# Variants of a minibinder against a MarR family regulator

The surface covered by the binder lay on a DNA-binding MarR family transcriptional regulator from Hyphomicrobiales. Its helical part offered proline, alanine and valine side chains bordered by polar and charged groups, while the adjoining strands and loop were rich in arginine.

Target sequence, possibly a single domain of the protein: MKVDERQTVPVGSGLGEAGSSAGGSMRILPAQDDLQALSKAIRRIVHVMETRSKAISRSVGLTTSQIVILQGVADLGEVTTNALSRYADLTPATVVVTLEKLEGRGLVERYRNVVDRRIVHTRLTPAGRDVLAAAPSLLPDEAAAMLAALPAGERAGLVSAVRNLADMMEATGSVLPAPTGS

Starting minibinder, 73 residues: SLEERFEESAERFEELAELGEYDYEVVDGFARILRVYLALEDKGGESEALEAEFERLRAEFQALYDEVMAARQ

Backbone model:
């Protein structure tokens, strides 16, 4: 791996071989620098998404869990409680509680599968579709425009890299053990 | 208490869900308990009719739970 990043952090010590120093083992682990940069980028993205999610919640008068479930119904189509539980990372009981509240607001409805009547699906009502259509998207419009303006190959590469990262994180630590109790 | 009894039913539902038992009767059984629970909360727990319905629905759901668990051996 080439350590020559032409970056000019302190010139007298900026190179991989003559980098920072004293007593530090940091200079011998190039992958560690990439992991630190990645961690910082993720924290910045998470912060933007959290701030925007709260703004969307205030805009539509629904809790964050309600918004996430409503989006899951929209994204997945004819969905079951189990599918929504996985999508939203919520317990099945919480999903049922949330769906009851959304149904009480007329935003979703439940129905039985026409082939196997033991299966229950949830779908958006017209009002539910209207709420989501009026809600701001999680990806800010300006960021979406900037991404759309990239060359198609560059955009595809970015999408693939982010997808791969998300898959890695979900496979290893996206789901924490549930707290015991209650 | 009302909350404790509801939480018992929610626990049974979560156990069935963990086992993949998500059919209509299981989901509907829990949802009916939830509806009566919320109605009781709105009345401060003061309704003999809702209290009786709550206990009836909980007993029905417990019977469903027992049936599913027995069938699984």
């Amino acid at each position: 791996m080439k350590v020559d990043e032409r970056q000019t952090v302190p010139v007298g010590s900026g190179l991989g071989e003559a980098g920072s120093s004293a007593g530090g083992s940091m200079r011998i682990l190039p992958a560690q620098d990439d992991l630190q940069a990645l961690s910082k980028a993720i924290r910045r993205i998470v912060h933007v998404m959290e701030t925007r999610s709260k703004a969307i919640s205030r805009s539509v008068g629904l809790t964050t869990s309600q918004i996430v479930i409503l989006q899951g119904v929209a994204d997945l189509g004819e969905v079951t409680t189990n599918a929504l539980s996985r999508y939203a990372d919520l317990t099945p009981a919480t999903v049922v509680v949330t769906l009851e509240k959304l149904e009480g607001r007329g935003l979703v409805e439940r129905y039985r599968n026409v082939v196997d009547r033991r299966i229950v699906h949830t779908r958006l009502t017209p009002a539910g579709r209207d709420v989501l259509a009026a809600a701001p998207s999680l990806l800010p419009d300006e960021a979406a425009a900037m991404l759309a303006a990239l060359p198609a190959g560059e955009r595809a590469g970015l999408v693939s890299a982010v997808r791969n990262l998300a898959d890695m994180m979900e496979a290893t630590g996206s789901v924490l053990p549930a707290p015991t109790g209650s | 208490s009302l909350e404790e009894r509801f939480e018992e039913s929610a626990e049974r539902f979560e156990e069935l869900a963990e086992l993949g038992e998500y059919d209509y009767e299981v989901v509907d059984g829990f949802a009916r308990i939830l509806r009566v629970y919320l109605a009781l909360e709105d009345k401060g727990g003061e309704s003999e009719a809702l209290e009786a319905e709550f206990e009836r629905l909980r007993a029905e759901f417990q019977a469903l739970y027992d049936e599913v668990m027995a069938a699984r051996q």

Nothing here was measured: the structures and all effects on binding were computed, and are at best reasonable estimates. Each variant was made from, and compared with, the best design up to that point, called the reference.

## Glutamate 14 to aspartate

Changing glutamate 14 to aspartate, in the binder's first helix, sent computed binding sharply up. The starting design could not be placed reliably on the target, whereas in the variant Asp14 formed a hydrogen bond to the backbone of target Ala93. Aspartate is one methylene shorter than glutamate, and probably held the same charge at a better distance and with less freedom. This variant became the reference.

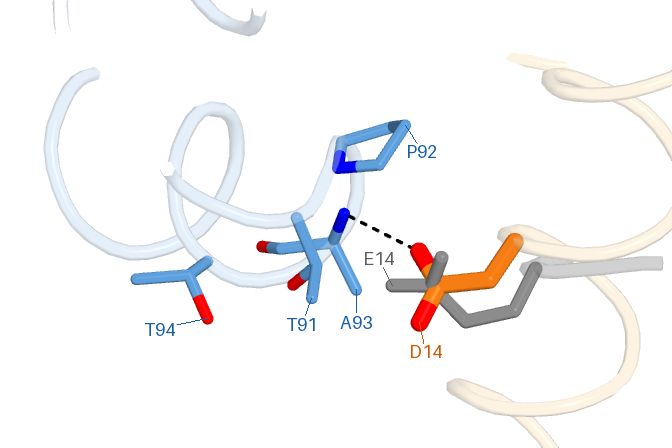
Glutamate 14 to aspartate near target Thr91, Pro92, Ala93 and Thr94, with the old side chain gray, the new one orange and target residues blue. Only one of the repeated predictions is pictured each time, with dashes for its possible hydrogen bonds; the discussion ignores those that don't recur across predictions.

## Aspartate 14 to asparagine and arginine 35 to tyrosine

The variant combining aspartate 14 to asparagine with arginine 35 to tyrosine was predicted to bind far worse. It had no dependable placement. The first change removed the charge facing the backbone of target Ala93, and the second removed a salt bridge from the binder's second helix to target Glu100. Either could have been responsible.

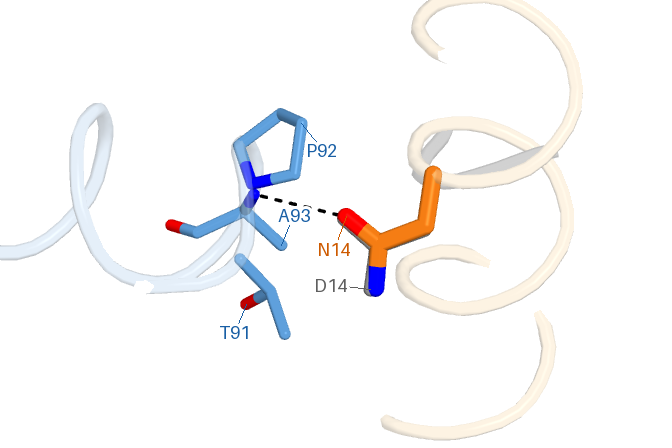
Aspartate 14 to asparagine beside target Thr91, Pro92 and Ala93.

## Arginine 35 and leucine 38 to phenylalanine

Computed binding fell steeply when arginine 35 and leucine 38, both in the second helix, were changed to phenylalanine. In the reference, Arg35 paired with target Glu100 and Leu38 only grazed it. Aromatic rings would be poor partners for that carboxylate, but the variant's position was too uncertain to show what either did.

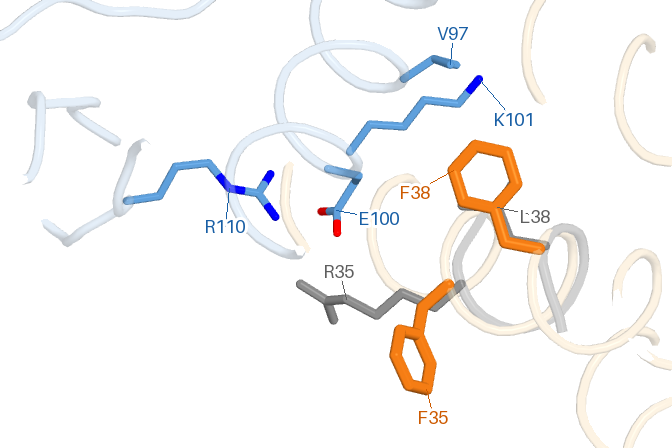
Arginine 35 and leucine 38 to phenylalanine, with target Val97, Glu100, Lys101 and Arg110.

## Aspartate 23 to tyrosine and tyrosine 24 to aspartate

An exchange of neighbours, aspartate 23 to tyrosine and tyrosine 24 to aspartate, gave a design predicted to bind much worse. Asp23, in a binder loop, had rested against target Arg118. Tyr24, opening the second helix, had lain against target Arg112, Arg118 and Val120, with a main-chain hydrogen bond to the Arg118 backbone. No convincing complex remained, perhaps because the ring had left that site, although the two changes could not be separated.

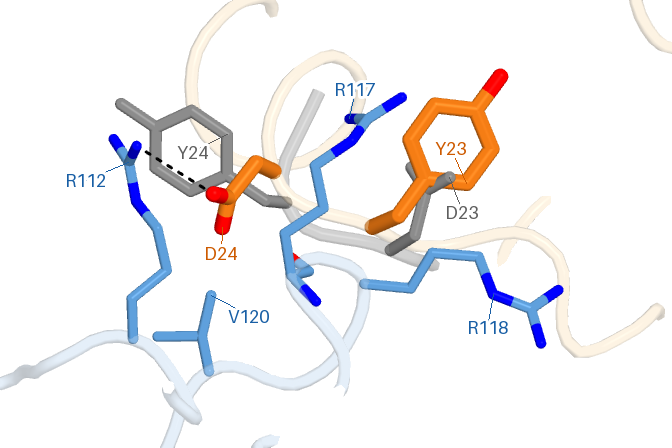
Aspartate 23 to tyrosine and tyrosine 24 to aspartate, near target Arg112, Arg117, Arg118 and Val120.

## Phenylalanine 30 to valine

With phenylalanine 30 changed to valine, computed binding went down a long way. The ring had reached from the second helix to target Ala93 and Val96. Valine reached only Val96, and binder Leu34 lost its own contact with that residue. The smaller side chain apparently left this nonpolar patch poorly covered.

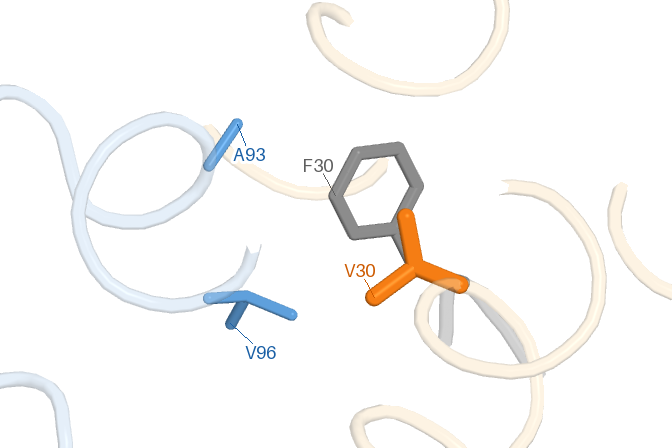
Phenylalanine 30 to valine opposite target Ala93 and Val96.

## Phenylalanine 6 to leucine

Changing phenylalanine 6 to leucine in the first helix lowered computed binding. Phe6 had merely brushed target Val97, yet leucine kept no lasting contact at all, and binder Leu34 again came away from target Val96. The ring may have supported the neighbouring packing as well as touching the target.

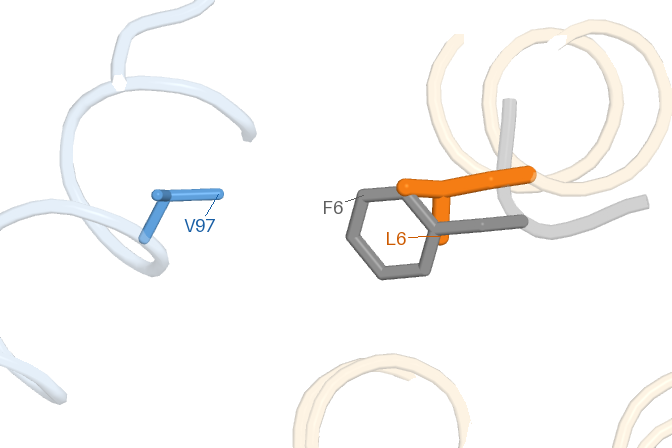
Phenylalanine 6 to leucine near target Val97.

## Arginine 35 to tyrosine

Made alone, the change of arginine 35 to tyrosine left the design predicted to bind far worse. No reliable arrangement of the two proteins emerged. The salt bridge from Arg35 to target Glu100 therefore seemed to outweigh any repulsion from nearby target Arg110. This change was enough to account for the earlier loss alongside Asn14, leaving the effect of asparagine unknown.

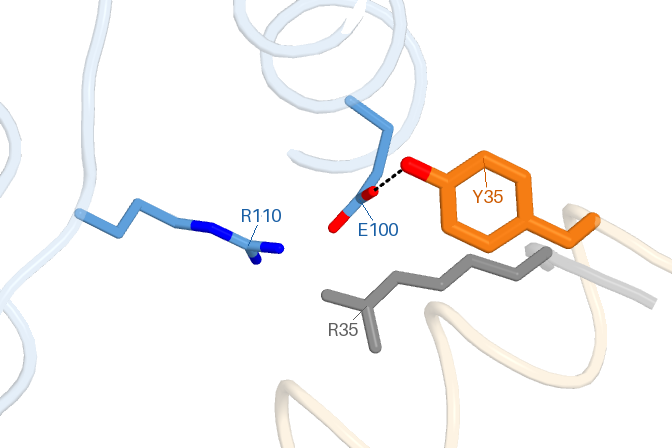
Arginine 35 to tyrosine with target Glu100 and Arg110.

## Aspartate 23 to phenylalanine

Computed binding went down on changing aspartate 23 to phenylalanine. The new ring kept the loop's contact with target Arg118 and added Ile119, while binder Glu25 gained a salt bridge to target Arg112. Farther along, however, binder Leu34 and Arg35 no longer nestled against target Val96 and Glu100, respectively. Gains around the loop may have come at the expense of the second helix's seating.

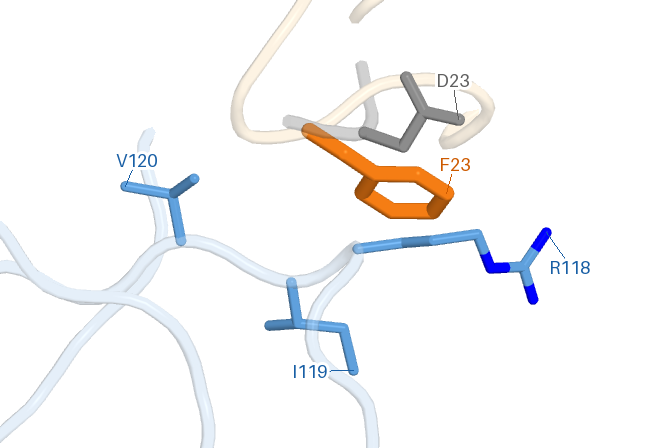
Aspartate 23 to phenylalanine beside target Arg118, Ile119 and Val120.

## Glutamate 46 to valine

Changing glutamate 46 to valine left computed binding essentially level. Neither side chain at this loop position engaged the target consistently, which would explain why losing the charge mattered little. The reference kept Glu46.

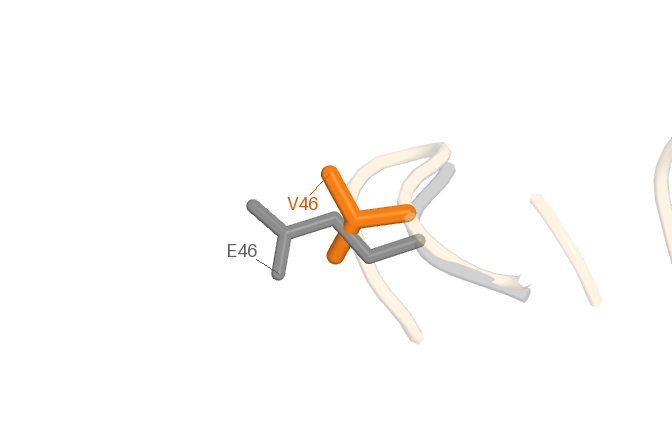
Glutamate 46 to valine, with no target residue near enough to be drawn.

## Alanine 10 to arginine and phenylalanine 30 to glutamate

Together, alanine 10 to arginine and phenylalanine 30 to glutamate brought a large fall in computed binding. Ala10, in the first helix, had lightly touched target Ala93, and Phe30 had covered Ala93 and Val96. The variant found no clear place on the target. Both changes put charge near a nonpolar surface, where shedding water would presumably be costly, but their shares were unresolved.

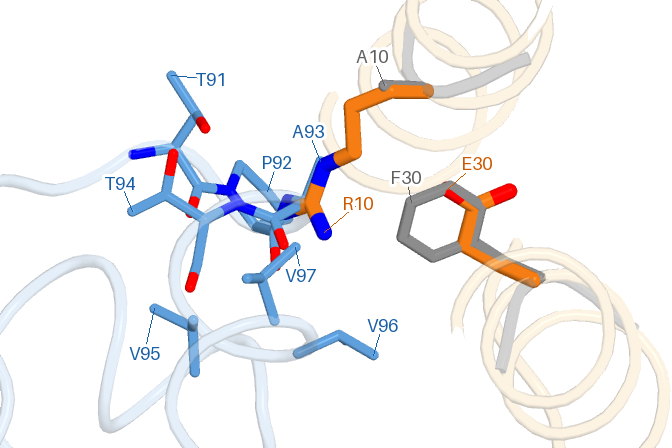
Alanine 10 to arginine and phenylalanine 30 to glutamate, superimposed on the reference's pose beside target residues Thr91 to Val97.

## Tyrosine 24 to glutamine

The variant with tyrosine 24 changed to glutamine was predicted to bind much worse. Gln24 still met target Val120, but lost the contacts with Arg112 and Arg118, including the main-chain hydrogen bond. A broad aromatic face stacks well against arginine, and a flexible amide was probably a poor substitute.

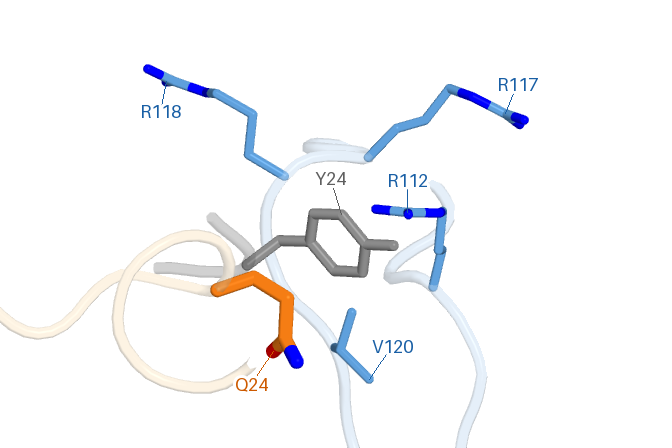
Tyrosine 24 to glutamine among target Arg112, Arg117, Arg118 and Val120.

## Glutamate 8 to arginine and tyrosine 22 to leucine

Computed binding went up when glutamate 8 was changed to arginine and tyrosine 22 to leucine. Position 8, in the first helix, had no persistent target contact before or after. In the loop, Tyr22 had leaned on target Asn82, whereas Leu22 lay against Thr81, whose methyl group could suit an aliphatic partner. An indirect effect of the charge reversal was also possible, so neither change could take sole credit. Both passed into the new reference.

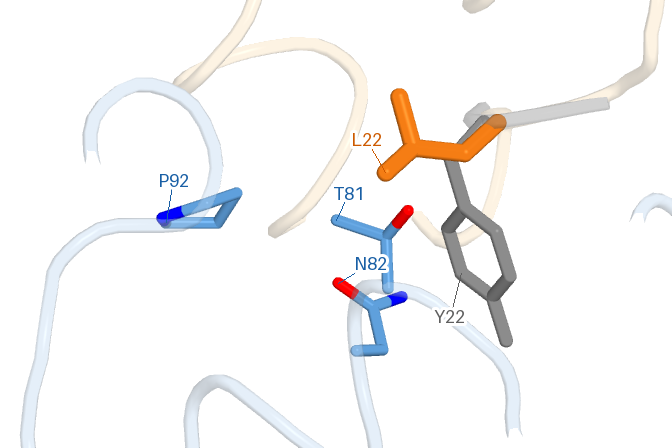
Tyrosine 22 to leucine near target Thr81, Asn82 and Pro92.

## Tyrosine 24 to aspartate

Changing tyrosine 24 to aspartate by itself drove computed binding far down. Asp24 formed a salt bridge with target Arg112, touched Arg118 and Ile119, and hydrogen-bonded to the Ile119 backbone. It gave up target Val120 and the main-chain bond to Arg118, however, and binder Asp23 also lost hold of Arg118. Taken with the glutamine result, this suggested that the ring's shape mattered more than a complementary charge.

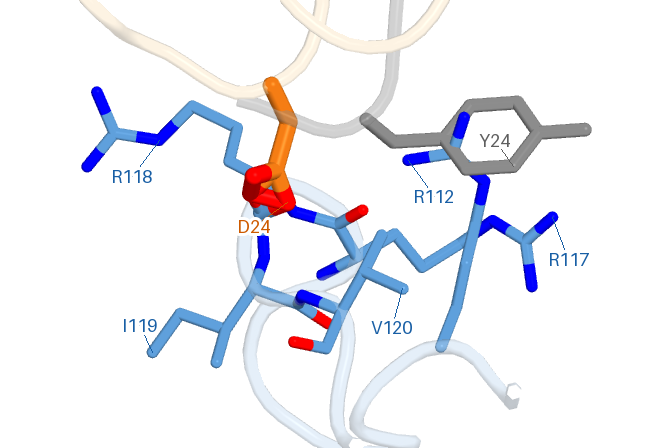
Tyrosine 24 to aspartate with target Arg112, Arg118, Ile119 and Val120.

## Alanine 31 to histidine

After alanine 31 was changed to histidine, the design was predicted to bind about as well as before. Ala31, in the second helix, had scarcely reached target Glu100 and Arg110. Histidine pressed against both and hydrogen-bonded to them, and the backbone of binder Gly20 gained a hydrogen bond to target Asn82. These added contacts did not explain the level result, and the reference retained alanine.

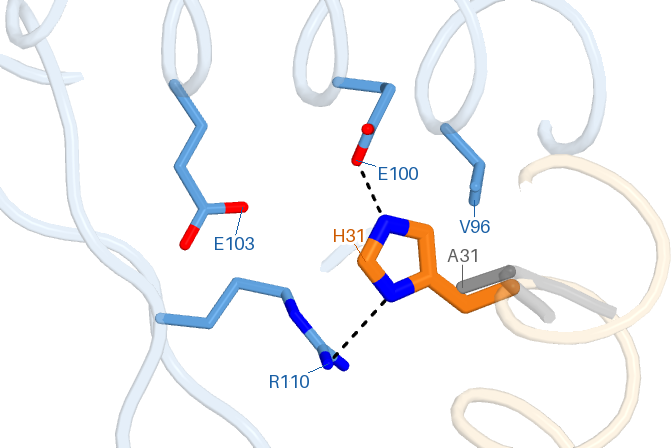
Alanine 31 to histidine facing target Val96, Glu100, Glu103 and Arg110.

## Phenylalanine 13 to tryptophan and phenylalanine 30 to isoleucine

Pairing phenylalanine 13 to tryptophan with phenylalanine 30 to isoleucine greatly reduced computed binding. From the first helix, Phe13 had covered target Pro92, Ala93 and Val96, sharing the latter residues with Phe30. The variant could not be positioned with confidence. Since both replacements were hydrophobic, size and shape probably mattered at one or both positions.

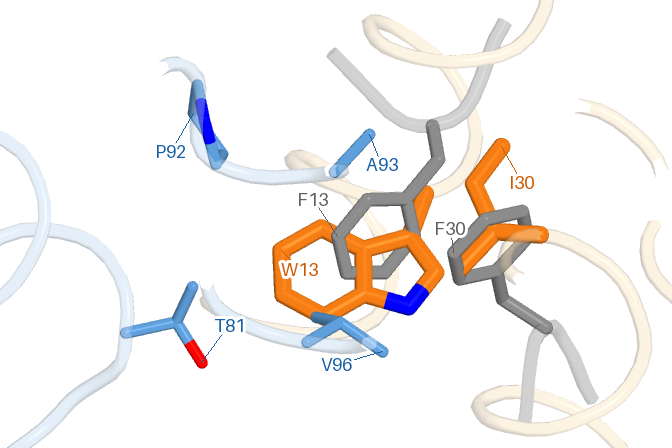
Phenylalanine 13 to tryptophan and phenylalanine 30 to isoleucine, near target Thr81, Pro92, Ala93 and Val96.

## Leucine 34 to alanine

With leucine 34 changed to alanine in the second helix, the design was predicted to bind better. Leucine had contacted target Val96, Val97 and Glu100, while alanine met only Val97. Elsewhere, binder Phe13, Val27 and Leu38 gained contacts with target Thr81, Val120 and Val97, respectively. Removing bulk may have let the helices settle more closely onto the target. The change was kept.

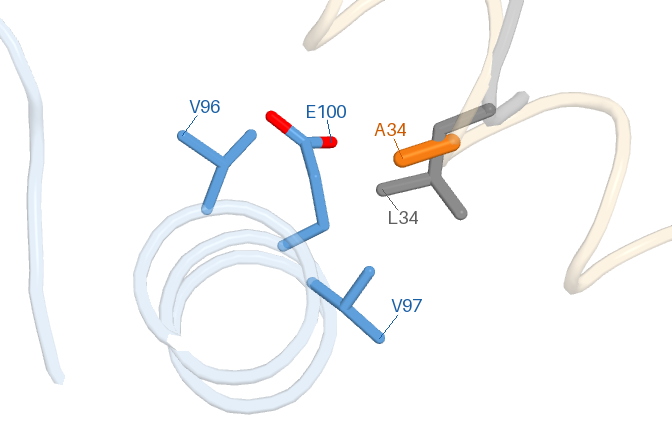
Leucine 34 to alanine opposite target Val96, Val97 and Glu100.

## The resulting design and the target's preferences

The best design overall carried glutamate 8 to arginine, glutamate 14 to aspartate, tyrosine 22 to leucine and leucine 34 to alanine. It was predicted to bind far better than the start, through a confidently modelled interface.

Final sequence: SLEERFERSAERFDELAELGELDYEVVDGFARIARVYLALEDKGGESEALEAEFERLRAEFQALYDEVMAARQ

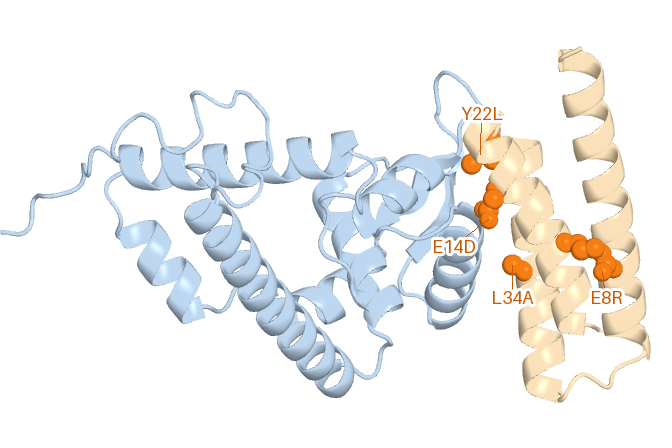
The whole final complex, with the target pale blue, the binder pale orange and side chains that differ from the start as orange spheres.

The predictions favored binder phenylalanines at positions 13 and 30 over the target's Pro92, Ala93 and Val96 patch, and at position 6 beside Val97, although Phe13 was never changed alone. They also favored aspartate at 14 for the target's Ala93 backbone, tyrosine at 24 against its Arg112, Arg118 and Val120, and arginine at 35 opposite its Glu100. A small side chain was preferred at 34, and leucine at 22 was favored in company with arginine at 8.

The changes to avoid, by the same predictions, were smaller or polar replacements for the rings at 6, 24 and 30, and aromatic residues at 23 or 35. Added salt bridges and hydrogen bonds did not guarantee better computed binding, which seemed to depend more on keeping the aromatic and charged anchors seated together.